# Designing an antibody Fv against an SRPBCC family protein

The target is an SRPBCC family protein from Actinomycetota: MGPISLDIGIDAPREAVFDRICDLSRRESWTDHFVSDLRLERMEPSGRGAAARFRVDAPGGVQFAETVIDVAERPSTISERGRGGRSDRVGIRTNWELRGGEGSLTEVTLTFWTEPGSFLDRVRDVRAGGWWKRRWRRALQRLRDEIESGDEQGEPVRVGGGDRRPTGFSQ

The starting binder, with heavy (HC) and light (LC) chains each numbered sequentially: VH: EVQLVESGGGLVQPGGSLRLSCAASGLTLKLLTISWVRQAPGKGLEWVSVFDGDGDETNADSVKGRFTISRDNSKNTLYLQMNSLRAEDTAVYYCARLTRRYGMPVWGQGTTVTVSS VL: DIQMTQSPSSLSASVGDRVTITCRASQSIGNNLNWYQQKPGKAPKLLIYAASNLESGVPSRFSGSGSGTDFTLTISSLQPEDFAIYYCQELNSKTFVTTFGPGTKVDIK

The two are predicted to dock like this:
Amino acid sequence: MGPISLDIGIDAPREAVFDRICDLSRRESWTDHFVSDLRLERMEPSGRGAAARFRVDAPGGVQFAETVIDVAERPSTISERGRGGRSDRVGIRTNWELRGGEGSLTEVTLTFWTEPGSFLDRVRDVRAGGWWKRRWRRALQRLRDEIESGDEQGEPVRVGGGDRRPTGFSQ
Amino acid sequence: EVQLVESGGGLVQPGGSLRLSCAASGLTLKLLTISWVRQAPGKGLEWVSVFDGDGDETNADSVKGRFTISRDNSKNTLYLQMNSLRAEDTAVYYCARLTRRYGMPVWGQGTTVTVSS
Amino acid sequence: DIQMTQSPSSLSASVGDRVTITCRASQSIGNNLNWYQQKPGKAPKLLIYAASNLESGVPSRFSGSGSGTDFTLTISSLQPEDFAIYYCQELNSKTFVTTFGPGTKVDIK
């Protein structure tokens, strides 16, 4: 699948946005509409070398995938390399570029593509582009909403009151 | 420095149309949420509409169906197209950056719309 | 739809006075309440966001408090430049639908 590129504006400093994207332990909450069973593969959940495996409910059935952060240049660049599909033959590439504007606006550019290993993988991969674009678009919106609205999972973490708040507010 | 500048206000007859502009400098409008707010003479602030960073428009009931927002990214400018204008649409119109957590920290100076025979 | 009220609608005060303005929402809005100052012929200026947070560059004599339905803006010692109209605003952070209060005019006595 050729690269898709998506952008979004987030009202937060680049450092805060970077740290949230770069922490794989916090990835599932804004991607769980298409990513499930996320498991960390390294003790450190964030930064260069952090790794996770997960399930993706992609066209053609459930796939297992993994990702590793191979570049983490705070606060501007995160690159992920991964593999998935049958026998881990499909390369998965995810790149995040963060640019700071004045007034705590972060411009995020996500670039995503896959590298099929066979002709059959290539055919299925061509048809998946729109699917991935829609899922990543919604993921970016959920990321923005979580960062801008604070922690929707448990509002008291940021405010300190209101114990036992339902996580359903953000879901 | 971040600035928003409104223009395009004027005198128009009831039933007429007018297009307001909100030009931004120091910011890339396509990634921002921008709201239109109006203030009738001697009255308070009234929210009119919003164009969010996803390109979705939401309008107040009082203007729904008559006002439309569009954006020209090449000119870094947002537009408010106002159709079927009524006397009660007479106001100063402001564009302002709207945020979820930090209020509306950036406002334009306003442009005056007068709907009168 | 959320209805916003402010009290009082106007007040007269002297330089140095402590001024308190209240804002009430028709249903709970958590802390999603902002305060603005507007002087004649000028755009509104943000004072307080999220009920109690002072915007950068706003004098410390301004403060906000409250949550849920009842909110207060306080000016601890009124200055000549504080004679203006003050508006509260609720914001739905998910939809961006927002309602301003009717305003409170602060005049010189």
């Amino acid at each position: 699948m050729g690269p898709i590129s998506l952008d979004i504006g987030i009202d937060a400093p680049r450092e805060a946005v970077f740290d949230r994207i770069c922490d794989l332990s916090r990835r599932e909450s804004w991607t769980d509409h298409f990513v499930s069973d996320l498991r960390l593969e390294r003790m450190e959940p964030s930064g260069r070398g952090a790794a996770a495996r997960f399930r993706v409910d992609a066209p053609g059935g459930v796939q297992f995938a993994e990702t590793v952060i191979d570049v983490a240049e705070r606060p501007s660049t995160i690159s992920e390399r991964g593999r998935g599909g049958r026998s881990d033959r499909v390369g998965i590439r995810t790149n995040w570029e963060l640019r700071g504007g004045e007034g705590s606006l972060t411009e995020v550019t996500l670039t995503f593509w896959t590298e099929p290993g066979s002709f059959l993988d290539r055919v299925r991969d061509v048809r998946a582009g729109g699917w991935w674009k829609r899922r990543w678009r919604r993921a970016l919106q959920r990321l923005r909403d979580e960062i801008e609205s604070g922690d929707e999972q448990g509002e008291p973490v940021r405010v300190g009151g209101g114990d036992r708040r339902p996580t359903g507010f953000s879901q | 420095e971040v600035q928003l500048v409104e223009s395009g206000g004027g005198l128009v007859q009831p039933g007429g149309s007018l297009r307001l502009s909100c030009a931004a400098s120091g910011l890339t409008l396509k990634l921002l949420t921008i709201s239109w707010v109006r203030q009738a003479p001697g009255k308070g602030l009234e929210w009119v509409s919003v164009f969010d960073g996803d390109g979705d428009e939401t309008n107040a009931d009082s203007v729904k169906g008559r006002f439309t927002i569009s954006r020209d990214n090449s000119k870094n400018t947002l537009y408010l197209q106002m159709n079927s204008l009524r006397a009660e649409d007479t106001a100063v119109y402001y564009c302002a950056r709207l945020t979820r957590r930090y209020g509306m920290p950036v406002w334009g100076q306003g442009t005056t719309v007068t709907v009168s025979s | 739809d959320i209805q916003m009220t402010q009290s009082p609608s106007s007040l007269s005060a002297s330089v140095g006075d402590r001024v308190t303005i209240t804002c009430r929402a028709s249903q709970s809005i958590g802390n999603n309440l902002n305060w603005y100052q507007q002087k004649p012929g000028k755009a509104p200026k943000l004072l307080i966001y999220a009920a109690s947070n002072l915007e950068s560059g706003v004098p410390s004599r301004f403060s906000g408090s409250g949550s849920g339905t009842d909110f207060t803006l306080t000016i601890s010692s009124l200055q000549p430049e504080d004679f203006a109209i003050y508006y509260c605003q609720e914001l739905n952070s998910k939809t961006f639908v927002t309602t301003f209060g009717p305003g409170t005019k602060v005049d010189i006595k």

Every structure and outcome here is a computed prediction, and none has been confirmed by experiment.

## D to G at HC position 54

Is a colleague right to expect this design to bind more poorly than the starting binder?

Prediction: Yes, binding is expected to be far poorer. HC D54 rests against target Q141, hydrogen bonds to it and forms a salt bridge with target R144. Glycine has no side chain to do this, and the binder cannot be placed reliably, suggesting that the aspartate anchors it to this helix.

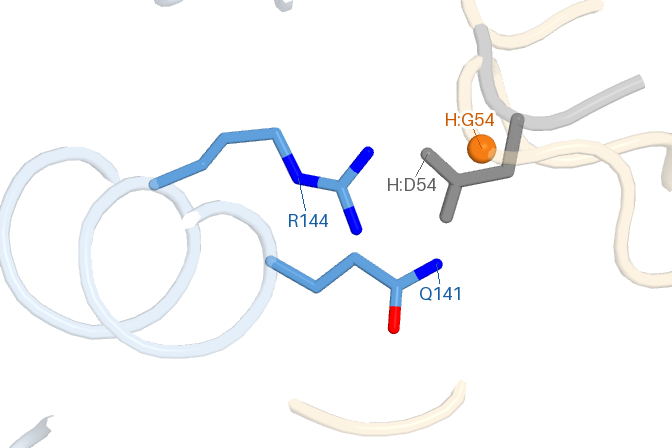
D to G at HC position 54, with the old residue gray, the new one orange and target Q141 and R144 blue. The close-ups each come from a single predicted structure, whose polar contacts are dashed; the text follows the consensus of the predictions, so the two can differ.

## G to T at HC position 26

Does this design gain or lose affinity compared with the starting binder?

Prediction: It gains predicted affinity, and the swap is carried forward. HC G26, in CDR-H1, has no stable target contact, whereas threonine just reaches target loop residue E102. HC R97 also gains a hydrogen bond to that residue's backbone. Replacing a flexible glycine may steady CDR-H1.

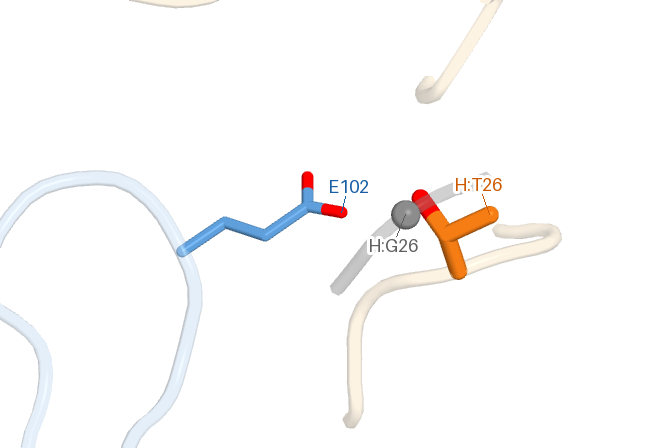
G to T at HC position 26, with target E102.

## L to W at HC position 31 and L to K at 32

Is binding impaired by these swaps?

Prediction: Yes, modelled binding falls below that of the best design so far. HC L31 lies against target strand residues D7, I8 and E107; tryptophan trades the last for G9. HC K32 still meets target L105, but brings a charge near a hydrophobic side chain. The salt bridge from HC K30 to target D7 disappears, along with hydrogen bonds to the target backbone. Either swap could be responsible.

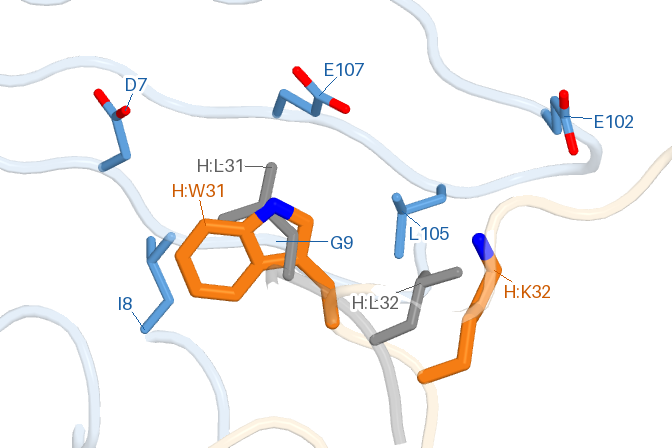
L to W at HC position 31 and L to K at 32, with target D7, I8, G9, L105 and E107.

## L to Y at HC position 31

Does this swap weaken or strengthen the association?

Prediction: It weakens the computed association. Tyrosine keeps leucine's partners, adds target G9 and L105, and hydrogen bonds to target D7. However, the binder shifts, HC Y102 leaves target D11, and HC R97 loses its bond to target E102. Fitting the ring into this version of the loop may carry a cost elsewhere.

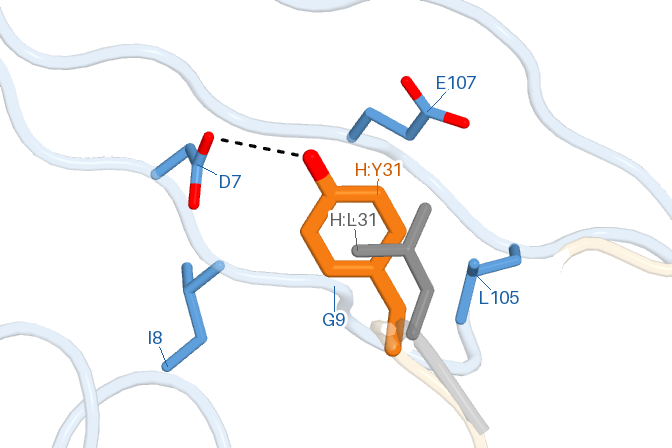
L to Y at HC position 31, with the old binder overlaid on the new pose near target D7, I8, G9, L105 and E107.

## L to T at HC position 31 and R to H at 97

Would one anticipate this design to bind less well than the best design so far?

Prediction: Yes, far weaker binding is anticipated, with no dependable pose. HC R97, in CDR-H3, forms a salt bridge with target D11 and hydrogen bonds to the backbone of target E102 and G103. Shorter, mostly neutral histidine probably cannot replace it, while threonine offers less hydrophobic surface than HC L31. The two effects cannot be separated.

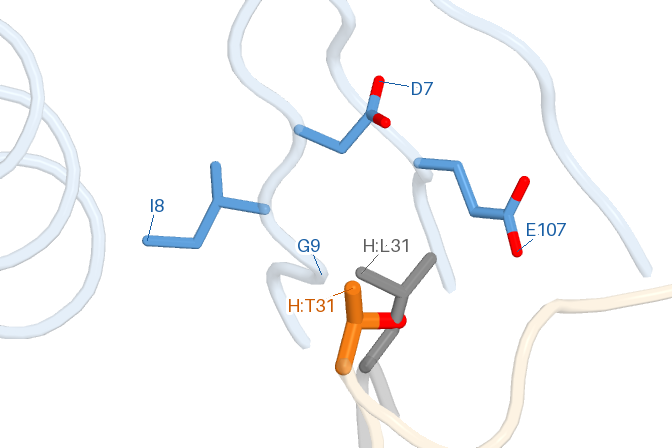
L to T at HC position 31, with target D7, I8, G9 and E107.

## L to M at HC position 31

A colleague thinks this design binds more poorly than the best design so far. Do you agree?

Prediction: Yes, poorer binding is predicted. Methionine retains leucine's partners and adds target G9, while HC R101 gains contact with target S149. Yet HC Y102 leaves target D11, and HC R97 loses its bond to target E102. Wider coverage of the strands seems insufficient by itself.

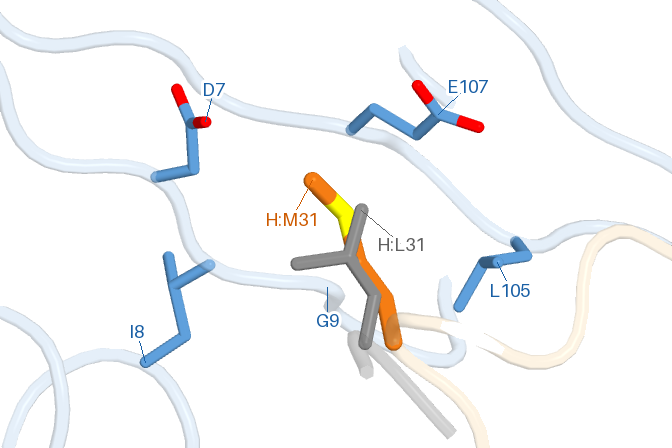
L to M at HC position 31, with target D7, I8, G9, L105 and E107.

## L to Y at HC position 31 and T to N at 99

Does this design gain or lose affinity against the best design so far?

Prediction: It loses predicted affinity. In CDR-H3, HC N99 hydrogen bonds to target D11, which threonine only rested against. HC Y31 reaches target G9 and L105 but leaves D7. The binder shifts, breaking the salt bridge from HC K30 to target D7 and parting HC L32 from target L105. The new contacts apparently do not compensate.

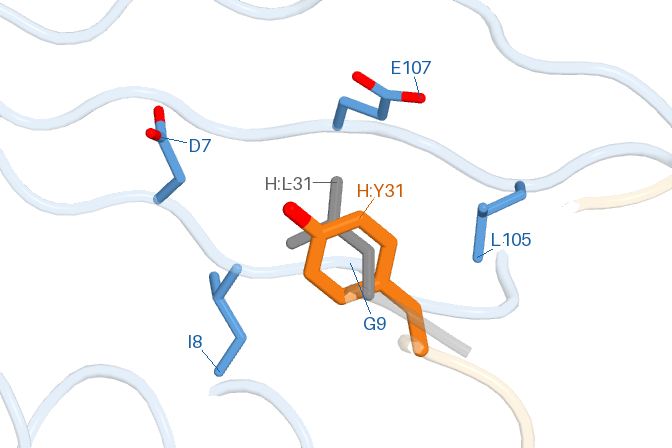
L to Y at HC position 31, with target D7, I8, G9, L105 and E107.

## K to R at HC position 30, L to Y at 31 and L to K at 32

Do these swaps impair binding?

Prediction: Yes, modelled binding is severely impaired, and no reliable arrangement emerges. The original CDR-H1 residues supply a salt bridge to target D7 and packing across target D7, I8, L105 and E107. Enlarging all three may spoil that fit, but no single swap can be blamed.

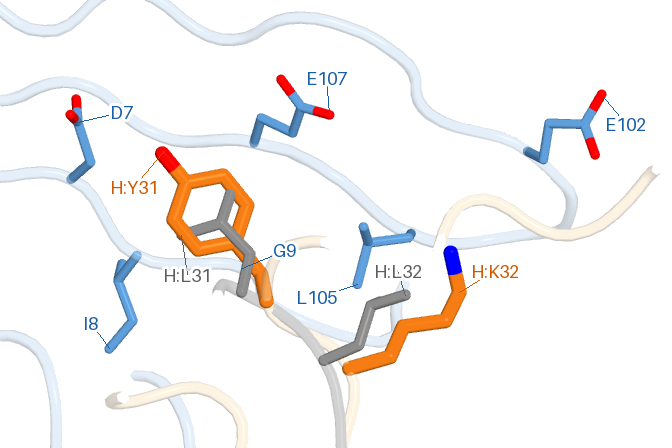
L to Y at HC position 31 and L to K at 32, with target D7, I8, L105 and E107.

## T to N at HC position 99 and R to H at 100

Does this pair weaken or strengthen the association?

Prediction: It greatly weakens the computed association, leaving the binder's placement uncertain. HC T99 contacts target D11, and HC R100 forms salt bridges with target helix residues D145 and E148. Histidine lacks arginine's reach and dependable charge, a plausible cause, though the asparagine may contribute.

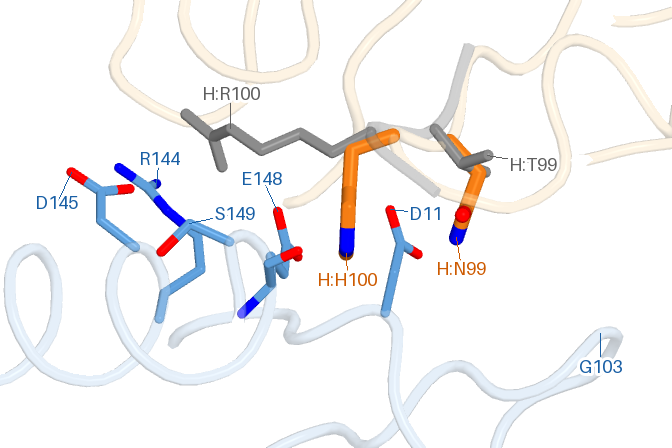
T to N at HC position 99 and R to H at 100, overlaid on the earlier pose near target D11, R144, D145 and E148.

## D to N at HC position 54 and R to E at 100

Should one expect weaker binding from this design than from the best design so far?

Prediction: Yes, weaker binding is expected. Neutralizing HC D54 and reversing the charge of HC R100 removes their match with target R144, D145 and E148. The binder docks differently: HC N54 lies against target R134 and R137, and HC E100 forms salt bridges with target R138 and R142. The original charges probably help set its position.

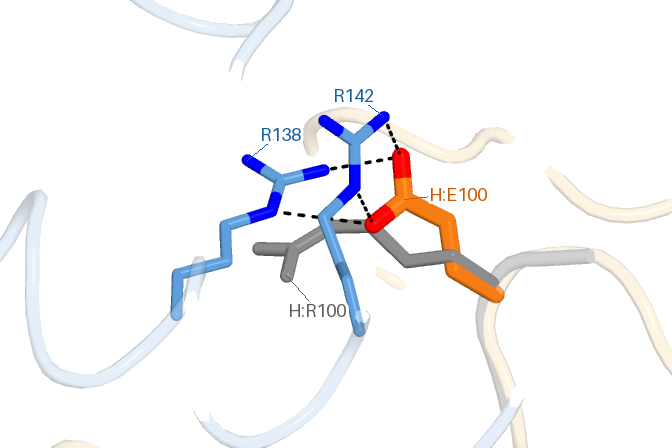
R to E at HC position 100, with the old binder overlaid on the new pose near target R138 and R142.

## D to V at HC position 54

Is it true, as a colleague suggests, that this design binds more poorly than the best design so far?

Prediction: Yes, predicted binding is poorer. Valine touches target I8 and Q141 but cannot make aspartate's polar bonds. The binder shifts, with HC D52 now pairing with target R144 and HC D56 bonding to target Q141. These substitutes may soften the loss, although CDR-H1 gives up packing against target D7 and L105.

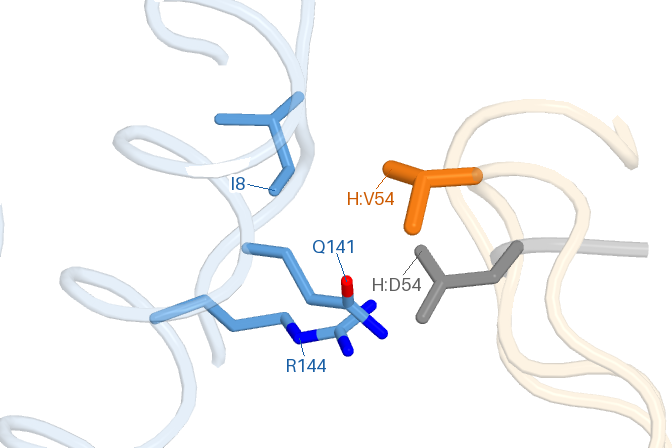
D to V at HC position 54, with target I8, Q141 and R144.

## R to L at HC position 101 and Y to H at 102

Is affinity gained or lost relative to the best design so far?

Prediction: Predicted affinity drops. HC L101 still touches target E148 but lacks arginine's hydrogen bond to its backbone. HC H102 loses tyrosine's contact with target D11. Either loss in CDR-H3 could matter.

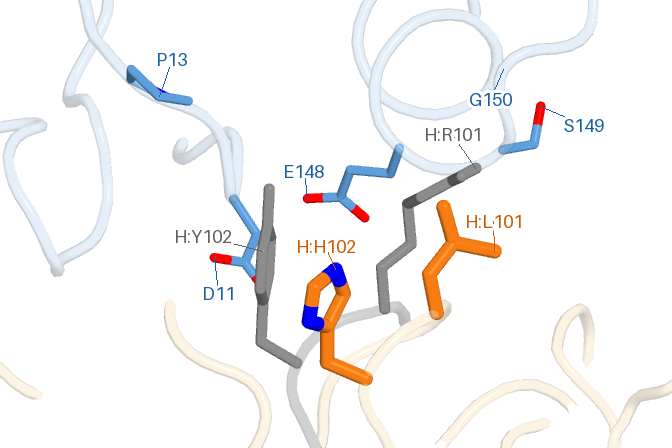
R to L at HC position 101 and Y to H at 102, with target D11, E148 and S149.

## L to F at HC position 29 and L to Y at 31

Is binding impaired by this pair?

Prediction: Not at all; modelled binding is enhanced, and both swaps are carried forward. HC Y31 keeps leucine's partners, adds target G9 and L105, and hydrogen bonds to target E107. HC T28 replaces HC L32 against target L105. The bonds from HC K30 to target D7 and HC R97 to target E102 disappear, so neither seems essential.

HC position 29 makes no stable target contact before or after, yet phenylalanine is all that separates this design from the tyrosine-only one. It may shape the loop to accommodate the tyrosine.

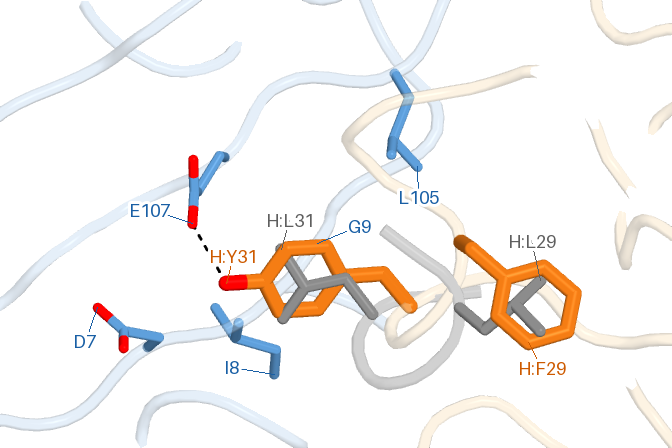
L to F at HC position 29 and L to Y at 31, with target D7, I8, G9, L105 and E107.

## L to M at HC position 27, G to A at 53 and T to S at 99

Do these swaps weaken or strengthen the association?

Prediction: They strengthen the computed association, and all are kept. HC S99 sits against target D11 and hydrogen bonds to it, where threonine only grazed it. HC M27 and A53 make faint new contacts with target E102 and R144, respectively. HC T28 and R101 gain packing, while HC Y31 loses its hydrogen bond. Serine's compact hydroxyl may help, but its contribution is not isolated.

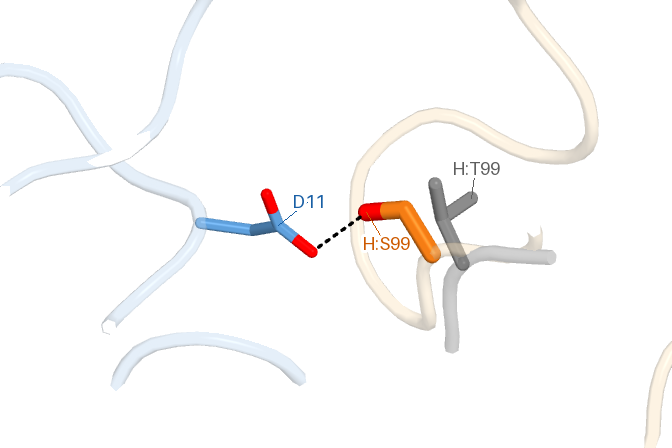
T to S at HC position 99, with target D11.

## D to H at HC position 54

Would one anticipate this design to bind less well than the best design so far?

Prediction: Yes, far weaker binding is anticipated. Histidine touches target Q141 but loses both the hydrogen bond to it and the salt bridge to target R144, again suggesting that this site prefers a carboxylate.

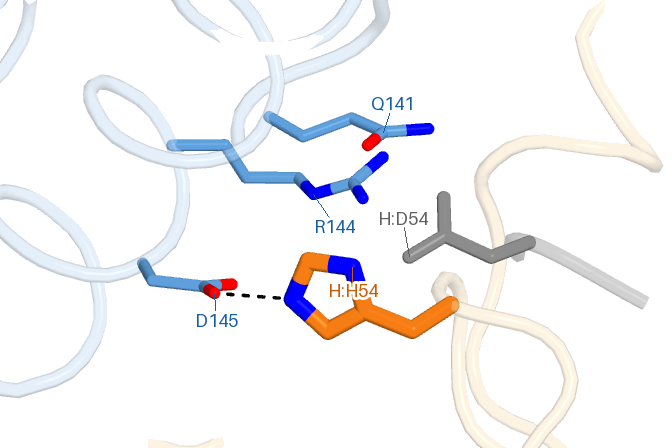
D to H at HC position 54, with target Q141, R144 and D145.

## What the target wants from a binder

The best design overall is: VH: EVQLVESGGGLVQPGGSLRLSCAASTMTFKYLTISWVRQAPGKGLEWVSVFDADGDETNADSVKGRFTISRDNSKNTLYLQMNSLRAEDTAVYYCARLSRRYGMPVWGQGTTVTVSS VL: DIQMTQSPSSLSASVGDRVTITCRASQSIGNNLNWYQQKPGKAPKLLIYAASNLESGVPSRFSGSGSGTDFTLTISSLQPEDFAIYYCQELNSKTFVTTFGPGTKVDIK

It carries HC T26, M27, F29, Y31, A53 and S99, with LC unchanged. Its interface is confidently modelled, and its predicted binding is far better than the starting binder's.

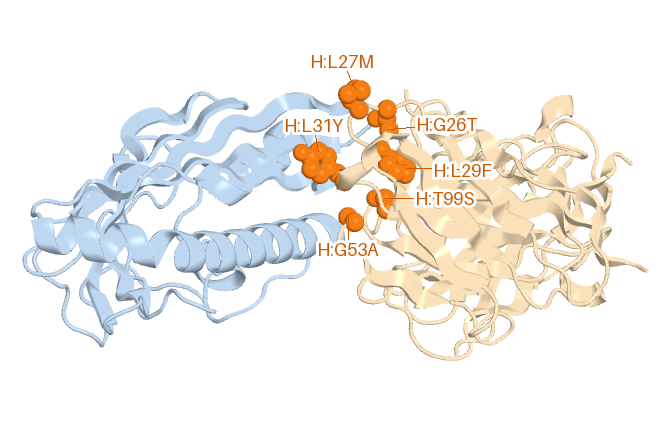
The final complex, with the target pale blue, the binder pale orange and changed side chains as orange spheres.

The predictions favor matched charges: aspartate at HC 54 for target Q141 and R144, arginine at HC 97 for target D11, and arginine at HC 100 for target D145 and E148. They also favor small hydroxyl side chains, with HC T26 bonding to target E102 and HC S99 to target D11, and keeping HC R101 and Y102 against the neighboring target surface. Across the target's strands, they favor HC Y31 when HC F29 accompanies it.

They disfavor replacing HC D54, combinations that remove a CDR-H3 arginine or put lysine at HC 32, and placing tyrosine or methionine at HC 31 alone.